# Tuning a helical minibinder against a DUF4313 protein

The starting design is a 93-residue helical minibinder. Its target is a DUF4313 domain-containing protein from Alteromonadales, possibly represented here by a single domain.

Target sequence: MNVLFNGEKVALKISRGYRHMPKQPFIEAFCLDGEPYASVTVCIPNVSLGEDETVLDTNNIPDSLHSLVESGCVEYSGRTVRSGFCEYPVVRVLAPIK

Starting binder: NALIERIVDEAVERLERNFNLEGRLERARTSSTARRPLRRFEIAASRLVEAAFSQFGLEIGESLQAEILRRIFERFPEYRELEELARREAAAQ

This is the structural model for those sequences.
């Protein structure tokens, strides 16, 4: 699945199983040449998430919520979580999780 | 300077959890492509520092931001090697 982050087309890989949150989906982005672009999601210990919910790193990729919602990849849950000095949106993953 | 150390510690923790610098270094060692992942790491760190300045209502000063970034980068031994590889890549072009 390809989306735009900061005007650059990237390919997404959606997986399950952070080490500390083994059921939380995580999303990785790759440049089209295969070079890693960024981790799209963040793992925040002890955050309460539903089964297919994850947290977007909108601090590192400011347009990631907009781009992923517009592409149908995620749906915004309407809530955020705070970690350190950042606030991150919680989303439900709609695309297939592998 | 307890605030500065708090900013550095929080940024380091976030980067350690969410930026696989070790894996990018390993890829750079074998592919001679270090400049892009180095740049992306530096940008990610910069954005964390900017978020901290915004949270605390601090005005972003270039010298303070550079010093905080320097302290963040010192906490990652992989950064120094990745920086050296990027320097070699630039020289080869």
């Amino acid at each position: 699945m390809n989306v735009l982050f900061n005007g650059e087309k990237v390919a997404l890989k959606i997986s399950r199983g952070y080490r500390h949150m083994p059921k939380q989906p995580f999303i990785e982005a790759f440049c089209l040449d295969g070079e890693p672009y960024a981790s799209v999601t963040v793992c925040i210990p002890n955050v309460s998430l539903g089964e297919d919910e994850t947290v977007l790193d909108t601090n590192n990729i400011p347009d990631s919520l907009h781009s992923l919602v517009e592409s149908g990849c995620v749906e915004y849950s309407g809530r955020t979580v705070r970690s350190g000095f950042c606030e991150y949106p919680v989303v439900r993953v709609l695309a297939p999780i592998k | 300077n307890a605030l500065i150390e708090r900013i550095v510690d929080e940024a380091v923790e976030r980067l350690e959890r969410n930026f696989n610098l070790e894996g990018r270094l390993e890829r750079a060692r074998t592919s001679s492509t270090a400049r892009r992942p180095l740049r992306r790491f530096e940008i990610a760190a910069s954005r964390l520092v900017e978020a901290a300045f915004s949270q605390f209502g601090l005005e972003i000063g270039e010298s303070l931001q550079a010093e905080i970034l320097r302290r963040i980068f010192e906490r990652f031994p992989e950064y120094r090697e990745l920086e050296e590889l990027a320097r070699r890549e630039a020289a080869a072009q």

All structures and outcomes here are computed, with effects on binding inferred from modelled complexes rather than measured.

On the binder's first helix, Glu10 rests against target Gly84 and Phe85, Arg14 hydrogen-bonds to Ser83, and Arg17 and Asn18 meet the loop from Val42 to Pro45. The second helix lays Arg24 and Arg27 against target Pro36. On the third, Arg36 and Arg40 form salt bridges with target Asp33 and Glu8, Arg47 reaches the loop around Asn60, and Ala52 and Gln55 touch Phe85.

Each round makes substitutions in the parent sequence, meaning the best binder so far, and compares the variant with it.

## Round 1: p.Arg17Tyr

Arg17, on the first helix, leans against target Pro45. With tyrosine in its place, predicted affinity is lower. The variant has no reliable docked position, perhaps because a rigid ring fits poorly beside this loop.

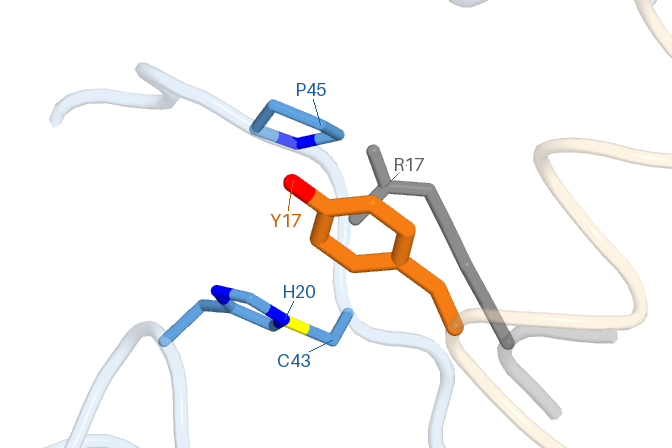
The p.Arg17Tyr site with target His20, Cys43 and Pro45, showing the old side chain in gray, the new one in orange and target residues in blue. Here and below, any dashes link polar atoms that lie close in one sampled model; some don't hold up in repeat predictions, and the text doesn't count them.

## Round 2: p.Ile7Ser

Ile7, also on the first helix, only grazes target Phe85. Serine brings a large drop in predicted affinity, and the binder's placement becomes uncertain. So light a contact hardly explains this; isoleucine may also support the binder's own helical packing.

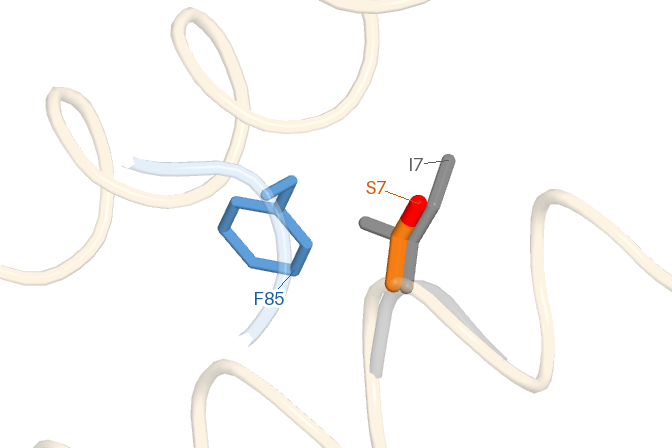
The p.Ile7Ser variant laid onto the earlier design's pose, beside target Phe85.

## Round 3: p.Glu10Tyr

Tyrosine replaces Glu10, which lies against target Gly84 and Phe85. Predicted affinity is much lower, and no trustworthy pose emerges. Although aromatic rings can stack, this spot may lack room for another.

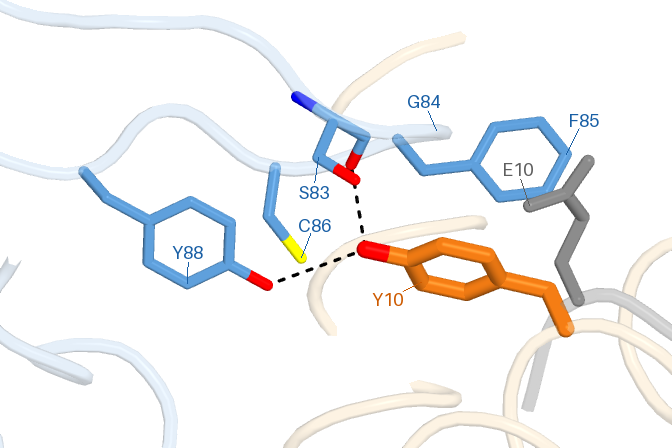
The p.Glu10Tyr site with target Ser83 to Cys86 and Tyr88.

## Round 4: p.Glu10Asp + p.Pro37Gln

Glu10, beside target Gly84 and Phe85, is shortened to aspartate. Pro37, on the third helix and just brushing target Glu35, becomes glutamine. Together they give higher predicted affinity, and both enter the parent sequence.

Asp10 keeps the Phe85 contact, while Gln37 hydrogen-bonds to target Glu35 and the Pro36 backbone. Binder Arg14 settles against Ser83, and Arg36 leaves Cys31. Glutamine supplies hydrogen-bond donors that proline lacks, a plausible benefit, but neither substitution can be credited separately.

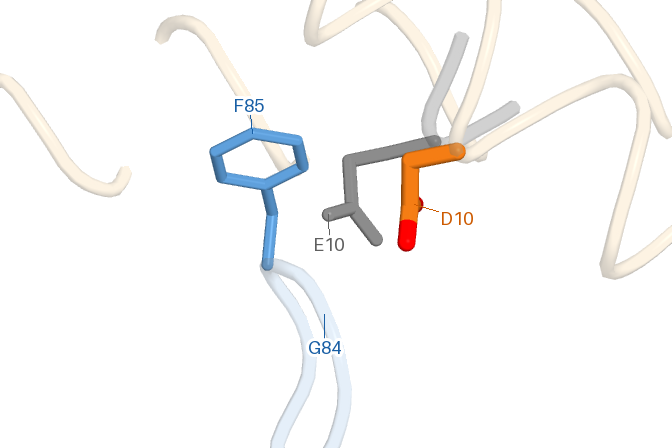
The p.Glu10Asp site with target Gly84 and Phe85.

## Round 5: p.Arg47Ala

From the third helix, Arg47 lies along target Asn59, Asn60 and Pro62, with hydrogen bonds to both asparagines. Trimming it to alanine leaves predicted affinity far lower and the pose unresolved. A methyl group presumably cannot replace arginine's reach or polar tip.

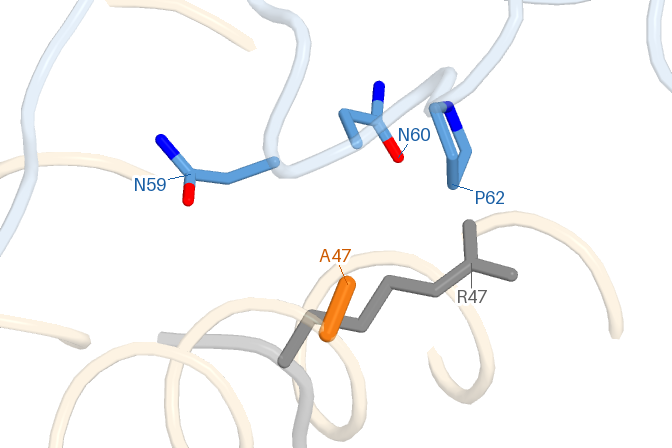
The p.Arg47Ala site with target Asn59, Asn60 and Pro62.

## Round 6: p.Arg14Asn + p.Arg24Gln

Arg14 hydrogen-bonds to the side chain and backbone of target Ser83. Arg24 touches target Pro36 and bonds to the Tyr37 backbone. When they become asparagine and glutamine, predicted affinity is sharply lower. No dependable complex is modelled. Both replacements are shorter and uncharged, and either could be responsible.

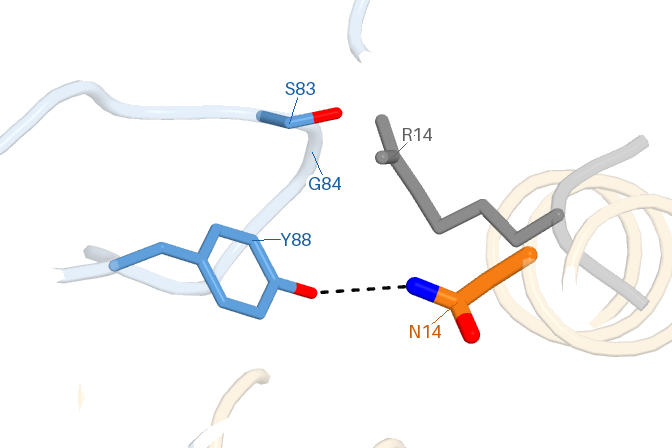
The p.Arg14Asn site with target Ser83, Gly84 and Tyr88.

## Round 7: p.Arg17Gly

Glycine removes the side chain of Arg17, which in this parent touches target Cys43 and Pro45. Predicted affinity is essentially unchanged, and the parent is kept. Gly17 makes no lasting target contact, suggesting that arginine adds little here and that tyrosine's cost came from what it introduced.

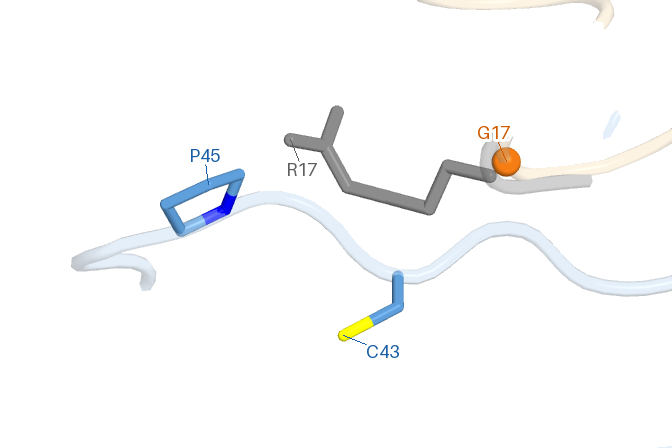
The p.Arg17Gly site with target Cys43 and Pro45.

## Round 8: p.Arg14Tyr

Arg14, the hydrogen-bonding partner of target Ser83, now changes alone, to tyrosine. The result is much lower predicted affinity. Tyr14 bonds to target Asp57 instead, while binder Asn18 and Arg47 lose backbone hydrogen bonds with Ser39 and Asn59. The ring seems to gain its new partner by disturbing the wider interface.

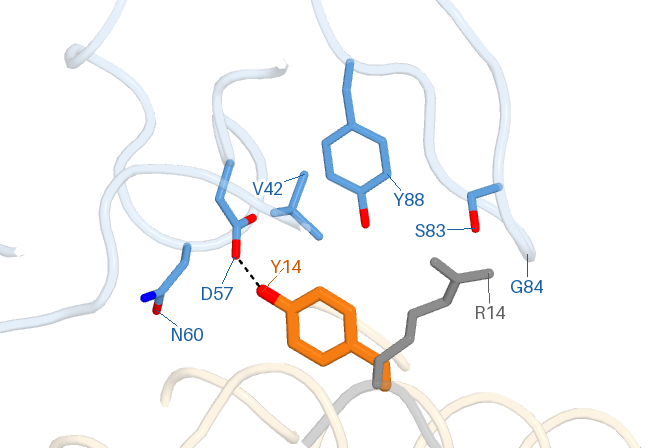
The p.Arg14Tyr site with target Val42, Asp57, Asn60, Ser83, Gly84 and Tyr88.

## Round 9: p.Arg27Trp + p.Gln37Arg

Tryptophan replaces Arg27, which bonds to the target's Gly34 backbone and lies over Glu35 and Pro36. Arginine replaces Gln37, which bonds to the latter two. Predicted affinity is far lower for the pair, with no convincing pose. Larger side chains may crowd this shared loop, though their separate effects are unknown.

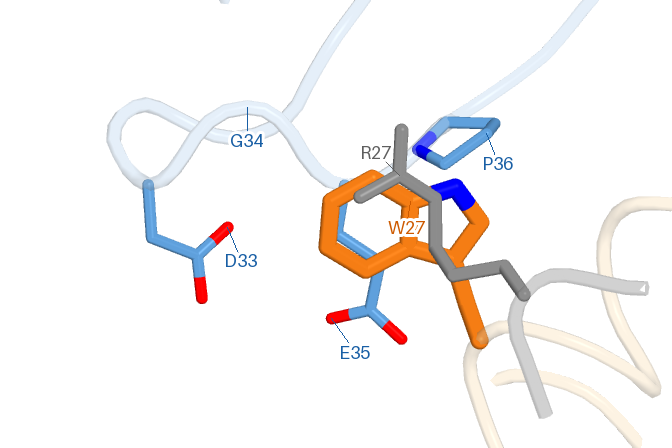
The p.Arg27Trp site with target Asp33 to Pro36.

## Round 10: p.Asn18Ala

Asn18, on the first helix, touches target Val42 and hydrogen-bonds with Ser39 and the Cys43 backbone. Alanine makes predicted affinity much lower and the docking uncertain. The small amide probably helps fix the helix in place, which alanine's nonpolar stub cannot do.

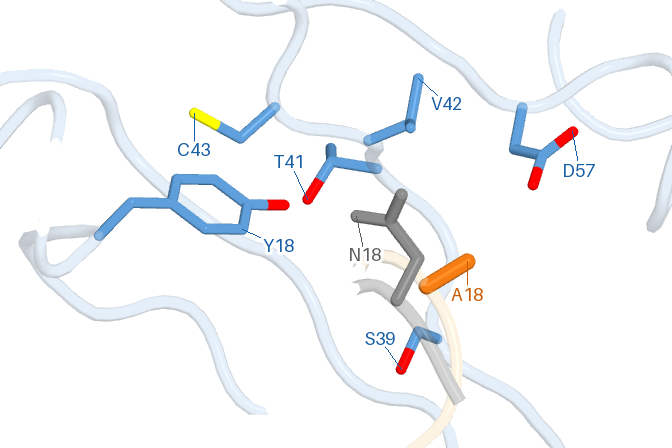
The p.Asn18Ala site with target Tyr18, Ser39, Thr41, Val42, Cys43 and Asp57.

## Round 11: p.Arg27Met + p.Arg36Pro

Arg27, along target Gly34 to Pro36, becomes methionine, and Arg36, salt-bridged to target Glu35, becomes proline. Here predicted affinity is steeply lower, and the binder cannot be placed reliably. Proline removes a charge and can distort a helix, but methionine's share of the loss is unknown.

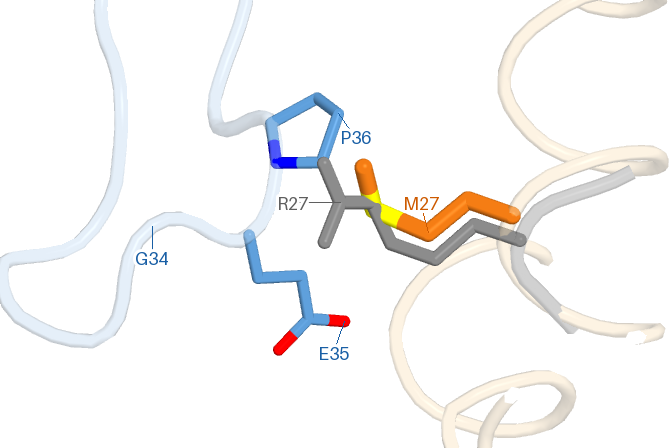
The p.Arg27Met site with target Gly34, Glu35 and Pro36.

## Round 12: p.Arg17Leu

Leucine takes over from Arg17 beside target Cys43 and Pro45. This variant has lower predicted affinity. Leu17 only skims those residues and target His20. Taken with tyrosine and glycine, it suggests that hydrophobic bulk suits this position less well than a flexible side chain or none.

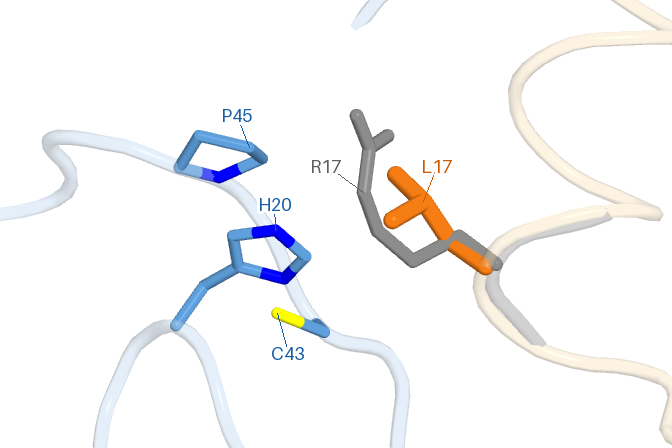
The p.Arg17Leu site with target His20, Cys43 and Pro45.

## Round 13: p.Phe56Met

Phe56, on the third helix, presses against target Phe85. Predicted affinity is lower with methionine, which holds no persistent target contact. Its flexible chain may be too poorly defined in shape to stay against the ring.

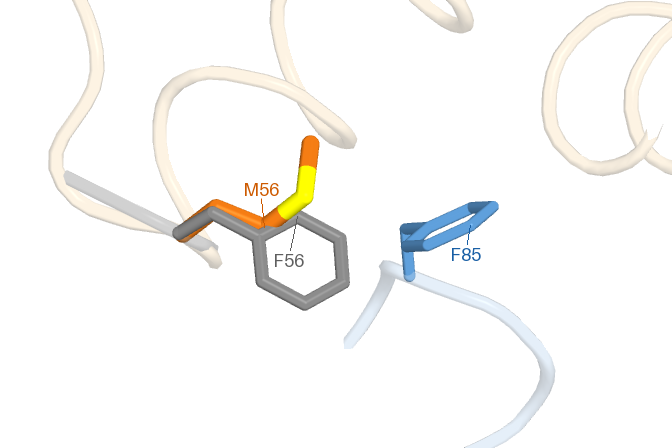
The p.Phe56Met site with target Phe85.

## Round 14: p.Leu48Asn

Leu48, on the same helix, makes glancing contact with target Asn59 and Cys86. Changing it to asparagine gives far lower predicted affinity and no credible pose. The faint contacts do not account for this; a polar group may upset hydrophobic packing that holds the helix in position.

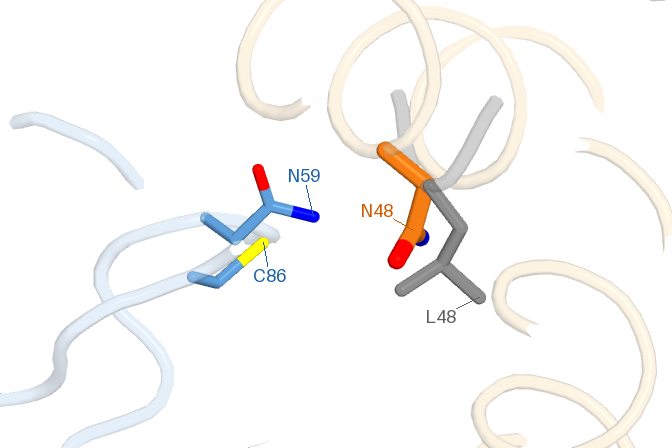
The p.Leu48Asn site with target Asn59 and Cys86.

## Round 15: p.Phe56Leu

Phe56, against target Phe85, now becomes leucine. Predicted affinity is higher, and Leu56 joins the parent sequence. It keeps the Phe85 contact that methionine lost. A compact, branched side chain may fit better than a second ring, though the contacts alone do not explain the gain.

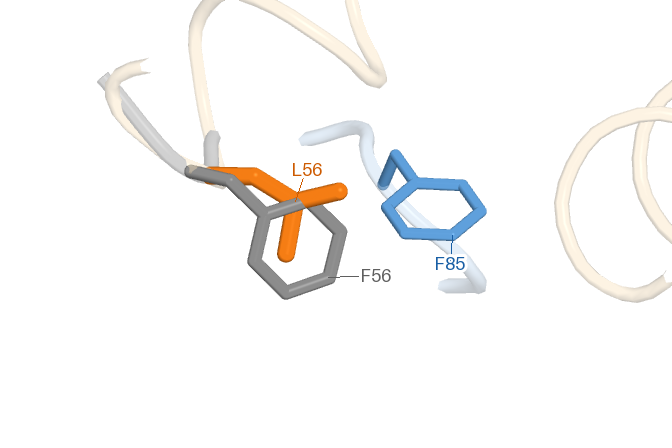
The p.Phe56Leu site with target Phe85.

## Round 16: p.Arg27Lys

In this parent, Arg27 touches target Pro36 and bonds to the Gly34 backbone. Lysine leaves predicted affinity about the same and is not adopted. Lys27 retains Pro36 but drops the hydrogen bond, while binder Arg24 gains one to the Tyr37 backbone. The Gly34 bond therefore looks dispensable.

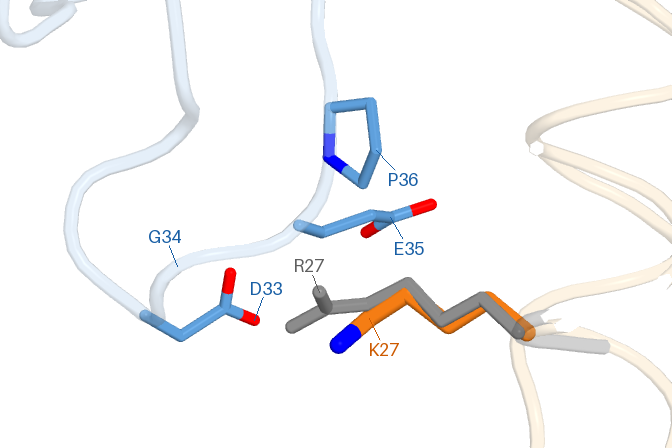
The p.Arg27Lys site with target Asp33 to Pro36.

## Round 17: p.Leu48Glu

Glutamate replaces Leu48 at its light contact with target Asn59 and Cys86. Predicted affinity is much lower, and the pose is in doubt. As with asparagine, the likely cause is a polar group in a place that needs a hydrophobic one.

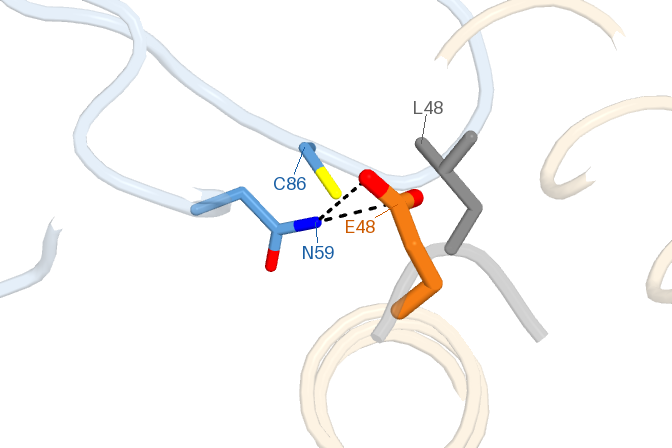
The p.Leu48Glu site with target Asn59 and Cys86.

## Round 18: p.Arg27Phe

Arg27, touching target Pro36 and bonded to the Gly34 backbone, changes to phenylalanine. This yields higher predicted affinity, and Phe27 is carried forward.

The ring lies across target Gly34, Glu35 and Pro36. Binder Arg14 gains a hydrogen bond to Tyr88 and Arg24 one to the Tyr37 backbone, while Arg36 loses its Asp33 salt bridge. Aromatic faces often sit well on proline and flat backbone, which may explain the gain. Tryptophan and methionine were never tested alone, so they offer no fair comparison.

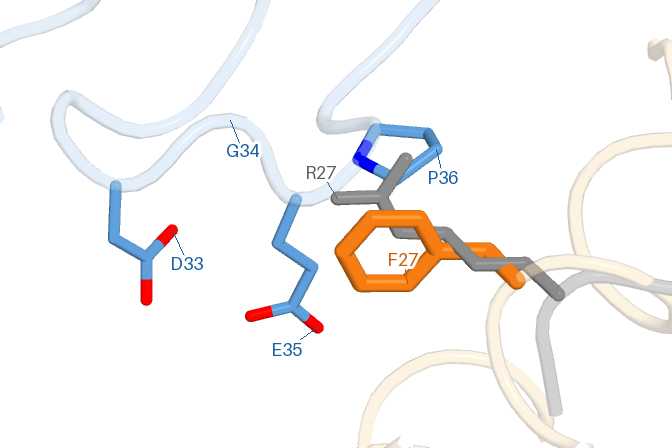
The p.Arg27Phe site with target Asp33 to Pro36.

## Round 19: p.Arg24Gln

Arg24, on the second helix, hydrogen-bonds to the target's Tyr37 backbone. With glutamine as the sole change, predicted affinity is far lower.

Gln24 nevertheless touches Pro36 and bonds to the backbones of both Pro36 and Tyr37. Elsewhere, binder Arg14 adds contact with Ser83, Asn18 alters its bond to Ser39, and Arg17 leaves Cys43 and Pro45. These shifts do not clearly explain the loss, but arginine's length or charge may matter near this acidic loop.

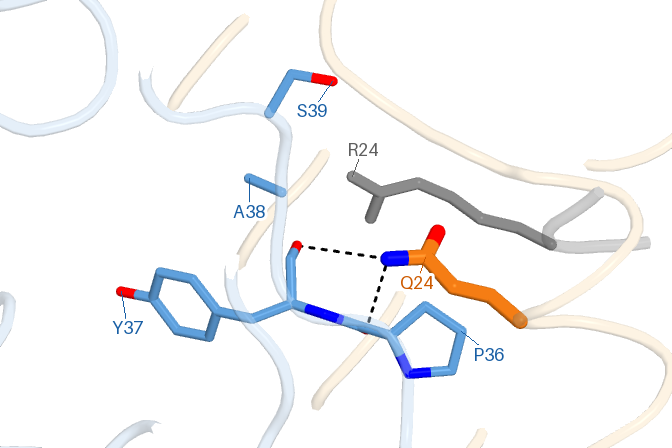
The p.Arg24Gln site with target Pro36 to Ser39.

## The resulting design

The best design comes from round 18 and carries p.Glu10Asp + p.Arg27Phe + p.Pro37Gln + p.Phe56Leu. Its predicted affinity is far higher than the starting design's, and its interface is modelled with confidence.

Final binder: NALIERIVDDAVERLERNFNLEGRLEFARTSSTARRQLRRFEIAASRLVEAAFSQLGLEIGESLQAEILRRIFERFPEYRELEELARREAAAQ

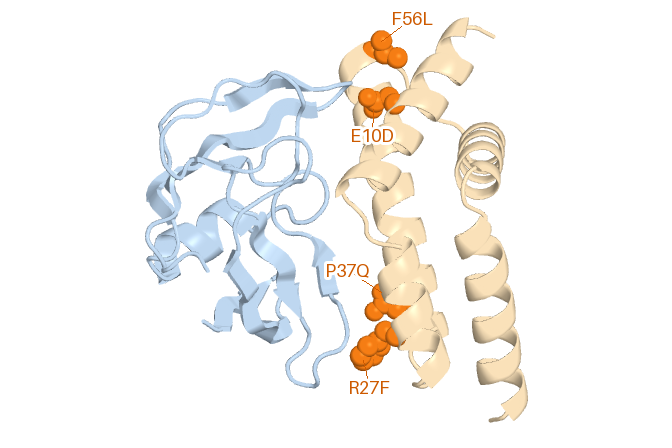
The whole final complex, with the target in pale blue, the binder in pale orange and side chains that differ from the start as orange spheres.

## What the predictions favor against this target

Around target Phe85, the predictions favor close packing, supplied by binder Arg6, Ile7, Asp10, Ala52, Gln55 and Leu56. Leucine is preferred at 56 over phenylalanine or methionine. Avoid tyrosine at 10, and keep positions 7 and 48 hydrophobic despite their modest target contacts.

At the target's Gly34 to Tyr37 stretch, the favored arrangement is a phenylalanine ring at binder position 27 with hydrogen-bond donors around it. Arg24 reaches the backbone, Gln37 bonds to Glu35 and Pro36, and Arg36 and Arg40 pair with Glu35. Glutamine is a poor replacement at 24, and its benefit at 37 is seen only together with Asp10.

Between these patches, the models favor keeping the binder's polar anchors: Arg14 for target Ser83 and Tyr88, Asn18 for Ser39 and Cys43, and Arg47 for the Asn59 to Pro62 loop. Every replacement tried at these positions is predicted to weaken binding greatly. Position 17 can do without its side chain, but leucine and tyrosine are best avoided there.